Student: How does a nanobody grip a site that mixes greasy side chains with polar groups and exposed backbone? The target is a DUF7736 domain-containing protein.

Target sequence: MTVTAPTPRTFGLGAILTVTTDVFLVADIGDIYQLLNYMTGDNLFTHQLPRAAGECKPALLAQHPQLADVDIPELPDADAYMTYLANLEKVDGTELAVTPLAAGAHKRINPLTELADMMPGKPVITVVAP

Starting nanobody: ELQLVESGGGLVQAGGSLTVSCAASGFLVRDNVMGWSRQAPGKERELVAGIDILGRTAYADTVKGRFTISRDNAKNTLYLQMNSLKPEDTAMYYCARLPFNSITGGNYWYWGQGTQVTVSG

A model of the two together, with the target as the first chain:
């Protein structure tokens, strides 16, 4: 008999909260890629992360409704955010189980095509970015 | 203030090679998604290469295998190495910047005045 149960996939609270709050709570952005690539089944580029995060946020909140009440204040630096995360981890745990998006919930877009679609308007020579 | 200054364009024979450069000021190249686009007269602008914050690259099919985008974070400079050039590569080449923001709709592509690449023969 070769019945195996899949190992539950867990991810750090910081990576999950980054997606649900849009406040960076990871020391390594690679954790965001790992979470979003797992949930979407894609190999996302940087510019694709915000769209994927928007797709994944409702699913993460459905899977972990307690996270809807988490509000991250404005803090002075990355160390302050990591300390705040450590306190949240005492309540919600350091990792949570995550399941992927339902089939068809993620829109797969070629990374160069998506980047090109983000190029509106005519070229500028000198502009201060918002 | 933000500036992108392309250089290194010129006249080159078909089959030749050329590297164009983009010096950036007012922001760090390593913190942004960067790219190269080109536009020939009477043609639509075409994004030919992109590089994301992690340094991963993507290319249009028309240049794949011939062009290489890279960056030098110490010099704050983006490069496009163009090999096996063809007459159809003749265009004004612009480096381009897309800031990474997780939720803003106020992001804008920024690019300079361009550098002309002309491939003869």
């Amino acid at each position: 008999m070769t019945v195996t149960a899949p190992t539950p996939r867990t991810f750090g609270l910081g990576a999950i909260l980054t997606v649900t709050t849009d406040v960076f709570l990871v020391a390594d952005i690679g954790d965001i890629y790992q979470l979003l690539n797992y949930m979407t089944g894609d190999n996302l580029f940087t510019h694709q992360l915000p769209r994927a995060a928007g797709e994944c946020k409702p699913a993460l909140l459905a899977q972990h409704p307690q996270l809807a009440d988490v509000d991250i204040p404005e803090l002075p630096d990355a160390d302050a955010y990591m300390t705040y995360l450590a306190n949240l981890e005492k309540v919600d745990g350091t990792e949570l189980a995550v399941t992927p998006l339902a089939a068809g919930a993620h829109k797969r877009i070629n990374p160069l095509t998506e980047l090109a679609d983000m190029m509106p308007g005519k070229p500028v020579i000198t502009v201060v970015a918002p | 203030e933000l500036q992108l200054v392309e250089s290194g364009g010129g006249l080159v024979q078909a089959g030749g090679s050329l590297t164009v450069s983009c010096a950036a000021s007012g922001f760090l190249v390593r913190d942004n998604v960067m790219g190269w686009s080109r536009q020939a007269p009477g043609k639509e602008r075409e994004l030919v290469a992109g590089i994301d914050i992690l340094g991963r690259t993507a290319y249009a099919d028309t240049v794949k295998g011939r062009f290489t985008i890279s960056r030098d974070n110490a010099k704050n400079t983006l490069y496009l190495q163009m090999n096996s050039l063809k007459p159809e590569d003749t265009a004004m080449y612009y480096c381009a910047r897309l800031p990474f923001n997780s939720i803003t709709g106020g992001n804008y592509w920024y690019w300079g005045q361009g550098t002309q690449v002309t491939v003869s023969g």

Tutor: It has to cover nonpolar surface while giving buried polar groups hydrogen-bond partners to replace water. All structures and binding outcomes here are computed from modelled interfaces, not measured. Numbering runs sequentially along each chain, with no antibody scheme. Every change is made to the parent sequence, meaning the best nanobody so far.

Student: Does D52->Y make this a better binder?

Tutor: No, it is predicted to be far worse. In CDR2, D52 lies against target F45 and T46 and hydrogen-bonds to the side chain and backbone of T46. A bulky tyrosine probably cannot reproduce that arrangement, though the variant has no reliable modelled placement.

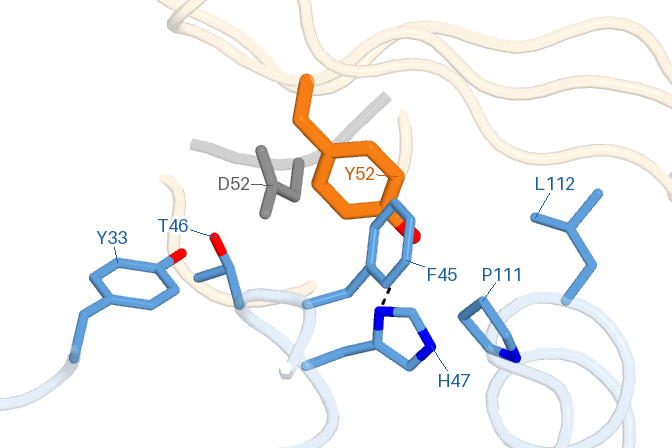
D52->Y, with the old side chain gray, the new one orange, and target residues including F45, T46 and H47 blue. Only one of the repeated predictions is pictured each time, with dashes for its possible hydrogen bonds; the text goes by what most predictions agree on, which may be fewer bonds.

Student: Any binding benefit from D52->G?

Tutor: None, it's a large predicted liability. The placement is uncertain, but glycine removes the carboxylate without adding bulk, so crowding alone seems unlikely to explain this position's sensitivity.

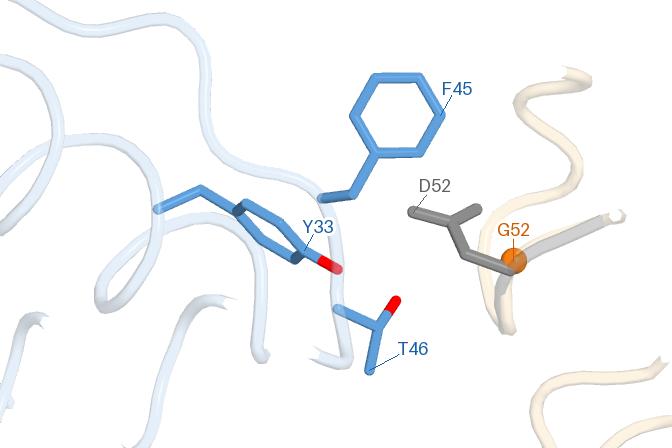
D52->G laid onto the parent's pose, near target Y33, F45 and T46.

Student: Good or bad for binding: L54->M with F100->S?

Tutor: Bad, by prediction. In the parent sequence, L54 of CDR2 touches target Y33, while F100 of CDR3 meets target F24, T46 and P50. Serine would give up nonpolar contact, but the geometry is unresolved and either change could be responsible.

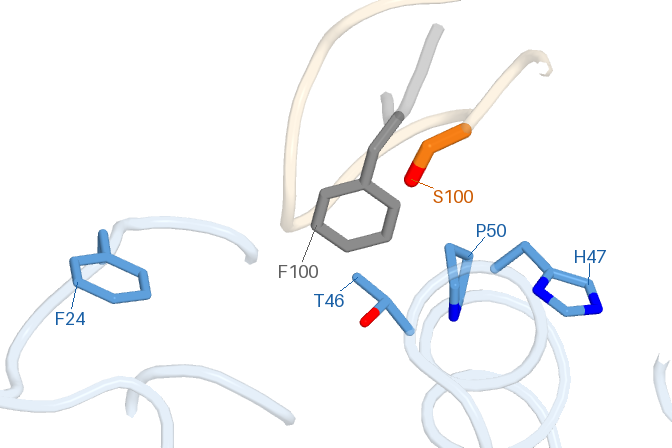
F100->S beside target F24, T46, H47 and P50.

Student: Is V33->L with D52->L bad news for binding?

Tutor: Yes, the prediction is very bad news. Binder V33 in CDR1 nestles against target T46 and L115, and leucine at binder position 52 cannot make aspartate's hydrogen bonds to T46. The variant's placement is unreliable, and the effect of V33->L cannot be separated out.

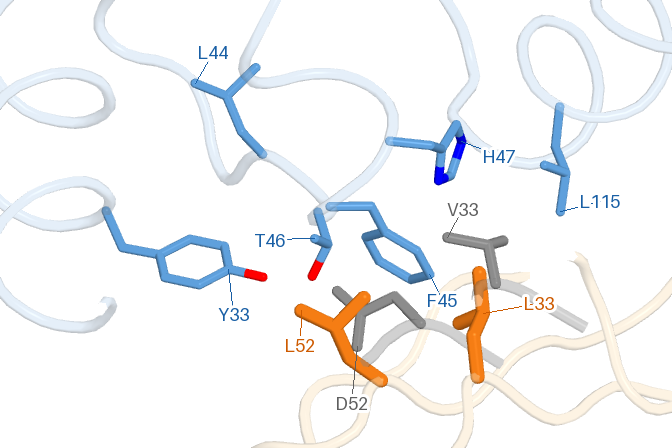
V33->L and D52->L near target F45, T46, H47 and L115.

Student: Is the G50->R variant a stronger binder?

Tutor: No, it is predicted to be much weaker. G50 in CDR2 only grazes target L112 and L115. No dependable arrangement emerges with arginine, which may be too long and too charged to sit beside those leucines.

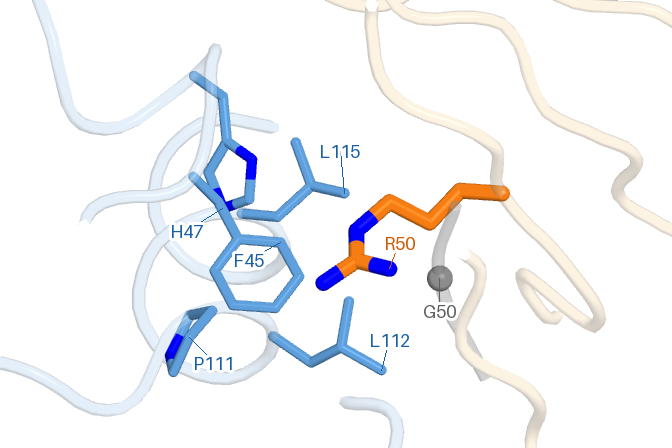
G50->R near target F45, P111, L112 and L115.

Student: What does L54->F do to affinity?

Tutor: It greatly reduces predicted affinity. Binder L54 rests against target Y33, and a rigid ring may fit there less easily than leucine. The modelled complex is too uncertain to confirm that.

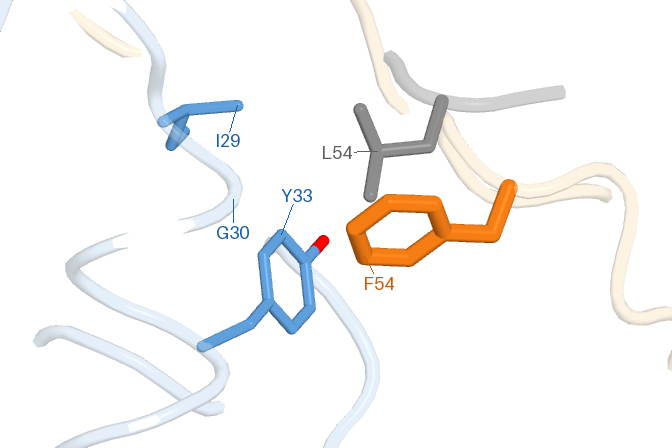
L54->F beside target I29, G30 and Y33.

Student: Does F100->D make this a better binder?

Tutor: No, a worse one in the model. A charge replaces the ring that meets target F24, T46 and P50. The new placement is unclear, but stripping water from a carboxylate in this largely nonpolar patch is probably costly.

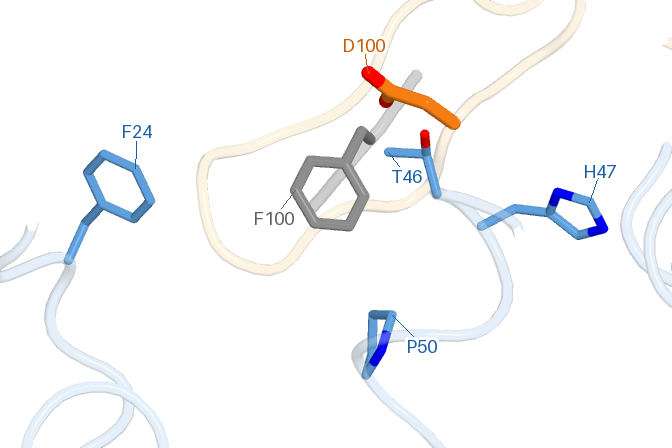
F100->D near target F24, T46, H47 and P50.

Student: Any binding benefit from V33->H?

Tutor: None, it's a major predicted liability, with no trustworthy binding geometry. Histidine is larger and more polar than valine, so it may not suit the space beside target T46 and L115.

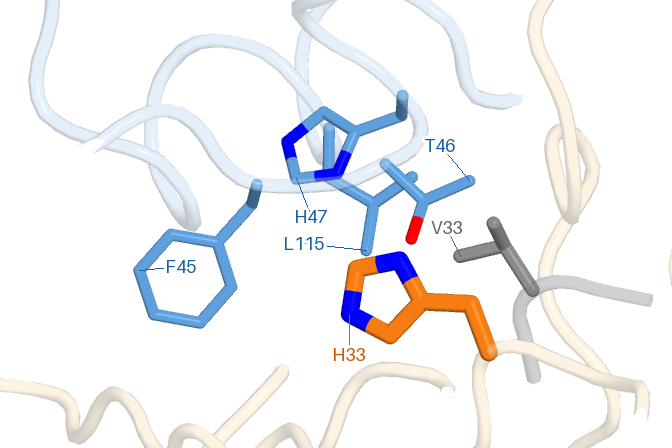
V33->H near target F45, T46, H47 and L115.

Student: Good or bad for binding: S102->I?

Tutor: Good, by prediction. In CDR3, S102 hydrogen-bonds to target D22, whereas isoleucine reaches target F24, I32 and L49. Covering that hydrophobic cluster apparently outweighs losing both the bond and binder R45's contact with target M119. This becomes the parent sequence.

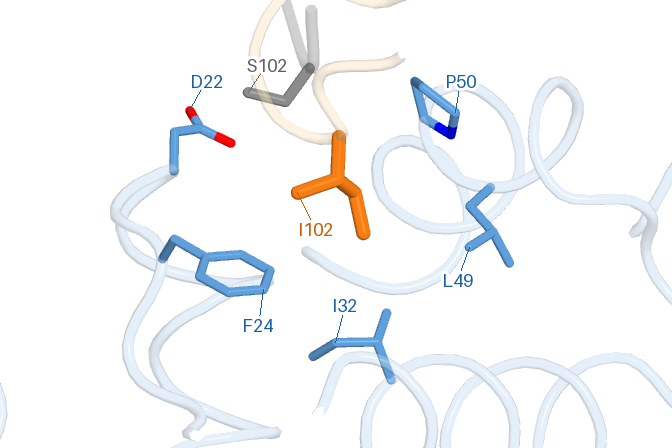
S102->I among target D22, F24, I32 and L49.

Student: Is G106->L bad news for binding?

Tutor: No, neither good nor bad, as modelled. G106 in CDR3 just brushes target M118, and leucine finds no lasting partner. Binder Q113 also loses contact with target V128, without evident cost. Glycine stays.

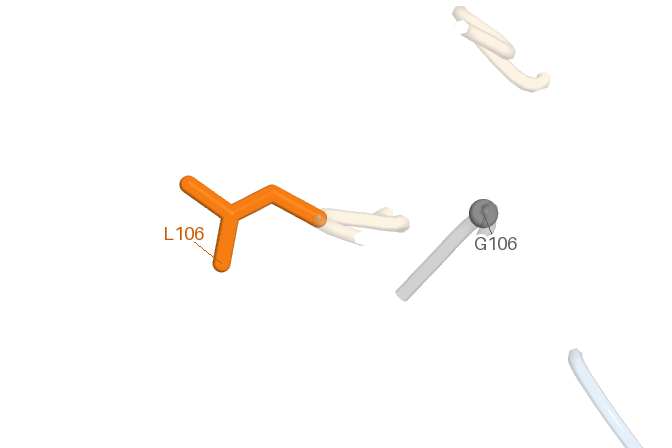
G106->L, with the old binder laid onto the new pose and no target residue close enough to draw.

Student: Is the F100->L variant a stronger binder?

Tutor: Yes, it's predicted to be stronger. In the current parent sequence, F100 touches target I29, T46, H47 and P50, and leucine keeps only T46 and H47. Binder I103 gains target T18, while binder I102 loses target I32. A smaller hydrophobe may let the loop settle better, though the contacts alone don't explain the gain. L100 is carried forward.

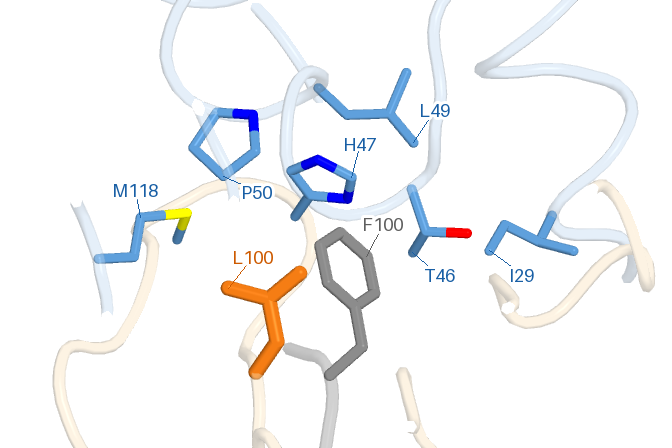
F100->L near target I29, T46, H47 and P50.

Student: What does L98->F do to affinity?

Tutor: It's expected to reduce it. L98 in CDR3 touches target M118. Phenylalanine keeps that and adds target L115, while binder V5 picks up target V128. The added contacts leave the decline unexplained, and leucine stays.

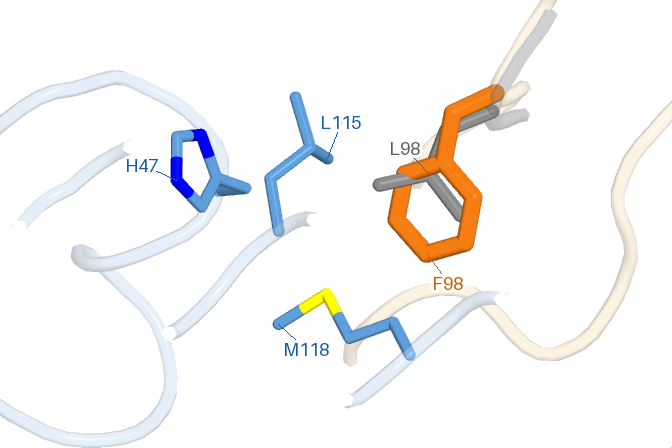
L98->F beside target H47, L115 and M118.

Student: Do R56->L and Y110->S together make this a better binder?

Tutor: No, it is computed to be far worse. At CDR2 position 56, leucine still touches target F45 but loses arginine's hydrogen bonds to target N43 and the L44 backbone. Serine in CDR3 gives up tyrosine's contacts with target V124 and T126, and binder W111 loses target P123. Either change could account for the drop.

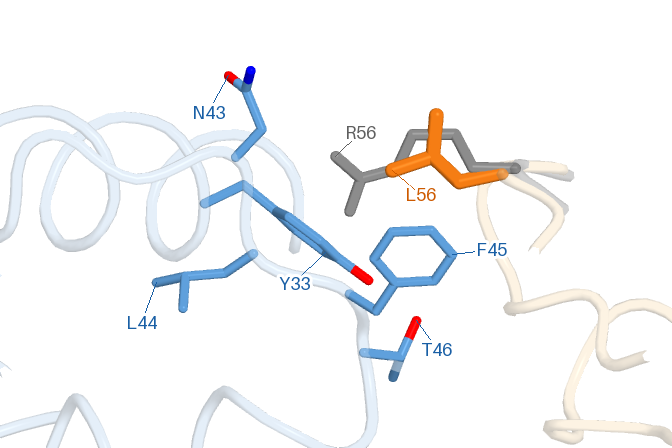
R56->L near target N43, L44 and F45.

Student: Any binding benefit from I103->R with Y110->F?

Tutor: None, the pair is a severe predicted liability. Binder I103 lies against target T18 and D22, and binder Y110 against target V124 and T126. Arginine might seem a natural partner for that aspartate, but no credible structure supports a salt bridge. Its effect can't be separated from losing the tyrosine hydroxyl.

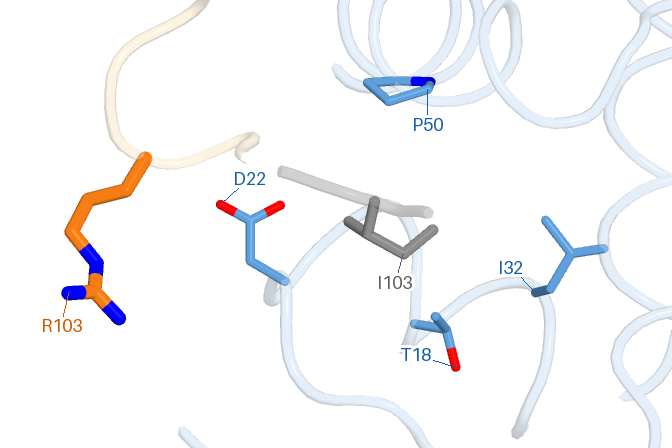
I103->R laid onto the parent's pose, near target T18, D22, I32 and P50.

Student: Good or bad for binding: D52->M?

Tutor: Very bad, by prediction. Methionine touches target F45, T46 and H47 but lacks aspartate's hydrogen bonds to T46. Binder R45 and L54 gain contacts with target M119 and I29 respectively, and binder R56 bonds to the target's N43 backbone. These don't compensate, which suggests that aspartate's polar bonds are what this position needs.

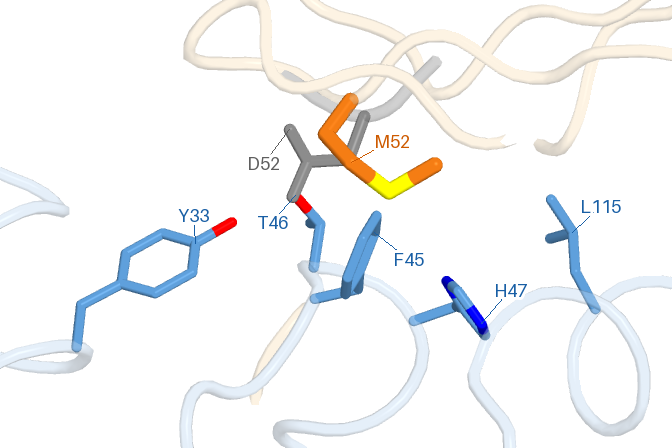
D52->M beside target F45, T46 and H47.

Student: Is V33->L with W109->I bad news for binding?

Tutor: Yes, very bad news, as modelled. W109 in CDR3 covers target L115, M119 and P120 and hydrogen-bonds to the target backbone at M118 and, through its own backbone, V124. Isoleucine offers less surface, while leucine may crowd valine's spot by target T46 and L115. The variant can't be placed reliably, and the cause remains open.

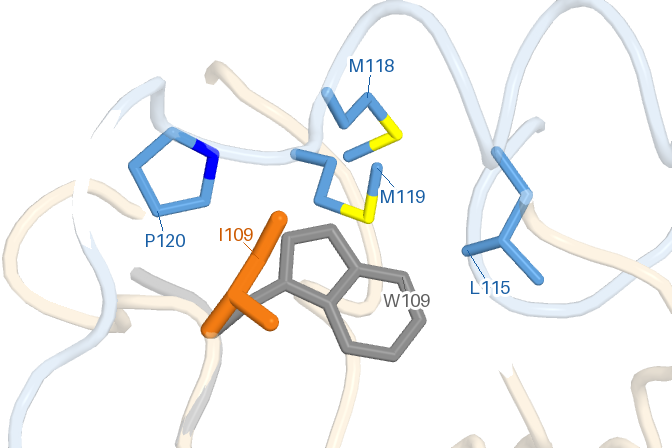
W109->I laid onto the parent's pose, near target L115, M118, M119 and P120.

Student: Is the variant with L100->I and Y108->R a stronger binder?

Tutor: Yes, it's predicted to be stronger. Binder position 100 keeps target H47 and trades T46 for P50. Neither tyrosine nor arginine at binder position 108 holds a steady contact. Binder I102 regains target I32, and binder W109 gains a hydrogen bond to the target's P120 backbone. Neither change can take sole credit, and both enter the parent sequence.

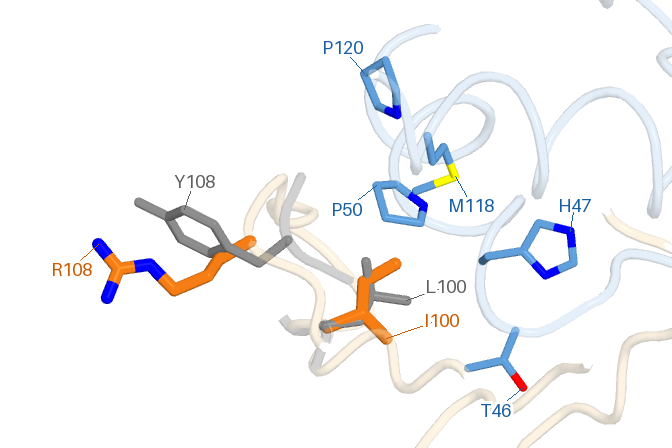
L100->I and Y108->R with target T46, H47, P50, M118 and P120.

Student: What does P99->D do to affinity?

Tutor: It leaves predicted affinity about the same. Neither residue at this CDR3 position engages the target steadily. Binder R45 and L47 gain target M119 as binder A96 loses it. Binder W109 gains target L115 but drops its bond to target P120, and binder I102 loses target I32. These shifts may cancel out, and proline stays.

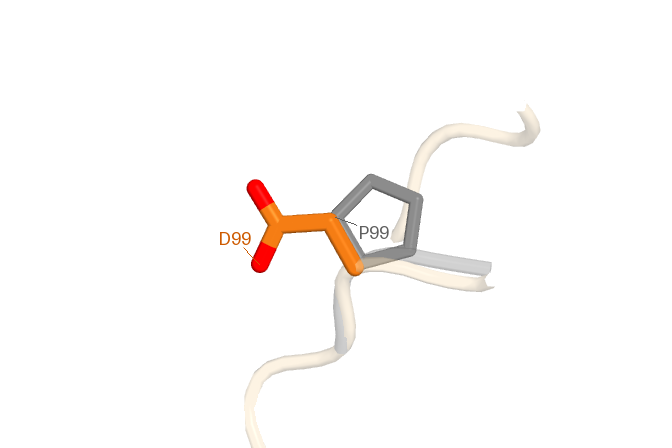
P99->D, with no target residue close enough to draw.

Student: Which design comes out best overall?

Tutor: The one carrying F100->I, S102->I and Y108->R. It is predicted to bind far better than the start, with a confidently modelled interface.

Its sequence: ELQLVESGGGLVQAGGSLTVSCAASGFLVRDNVMGWSRQAPGKERELVAGIDILGRTAYADTVKGRFTISRDNAKNTLYLQMNSLKPEDTAMYYCARLPINIITGGNRWYWGQGTQVTVSG

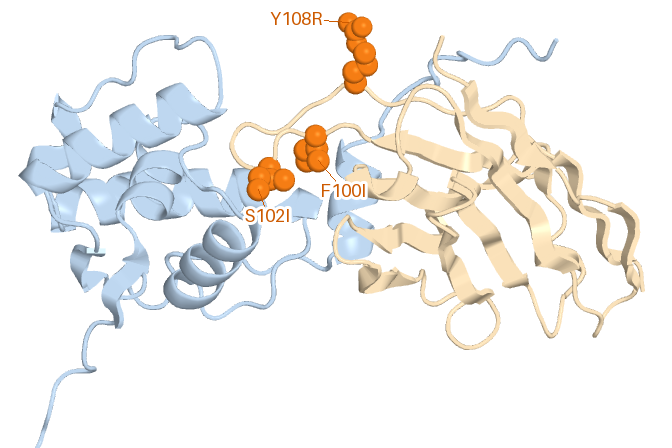
The whole final complex, with the target pale blue, the binder pale orange and the side chains that differ from the start as orange spheres.

Student: What does this target want from a binder?

Tutor: The predictions favor polar anchors in CDR2, with D52 bonding to target T46 and probably R56 bonding to target N43 and L44. In CDR3 they favor aliphatic side chains: isoleucine at 102 against target F24, I29, I32 and L49, and leucine or isoleucine at 100 beside target H47. Binder W109, Y110 and W111 line the target stretch from M119 to T126, and binder I103 meets target T18 and D22, though no variant isolates their contributions.

They also favor keeping the binder's V33, G50, L54 and L98 over the bulkier replacements tried. They argue against replacing D52, making position 100 polar, or assuming that extra contact always makes up for a well-placed hydrogen bond.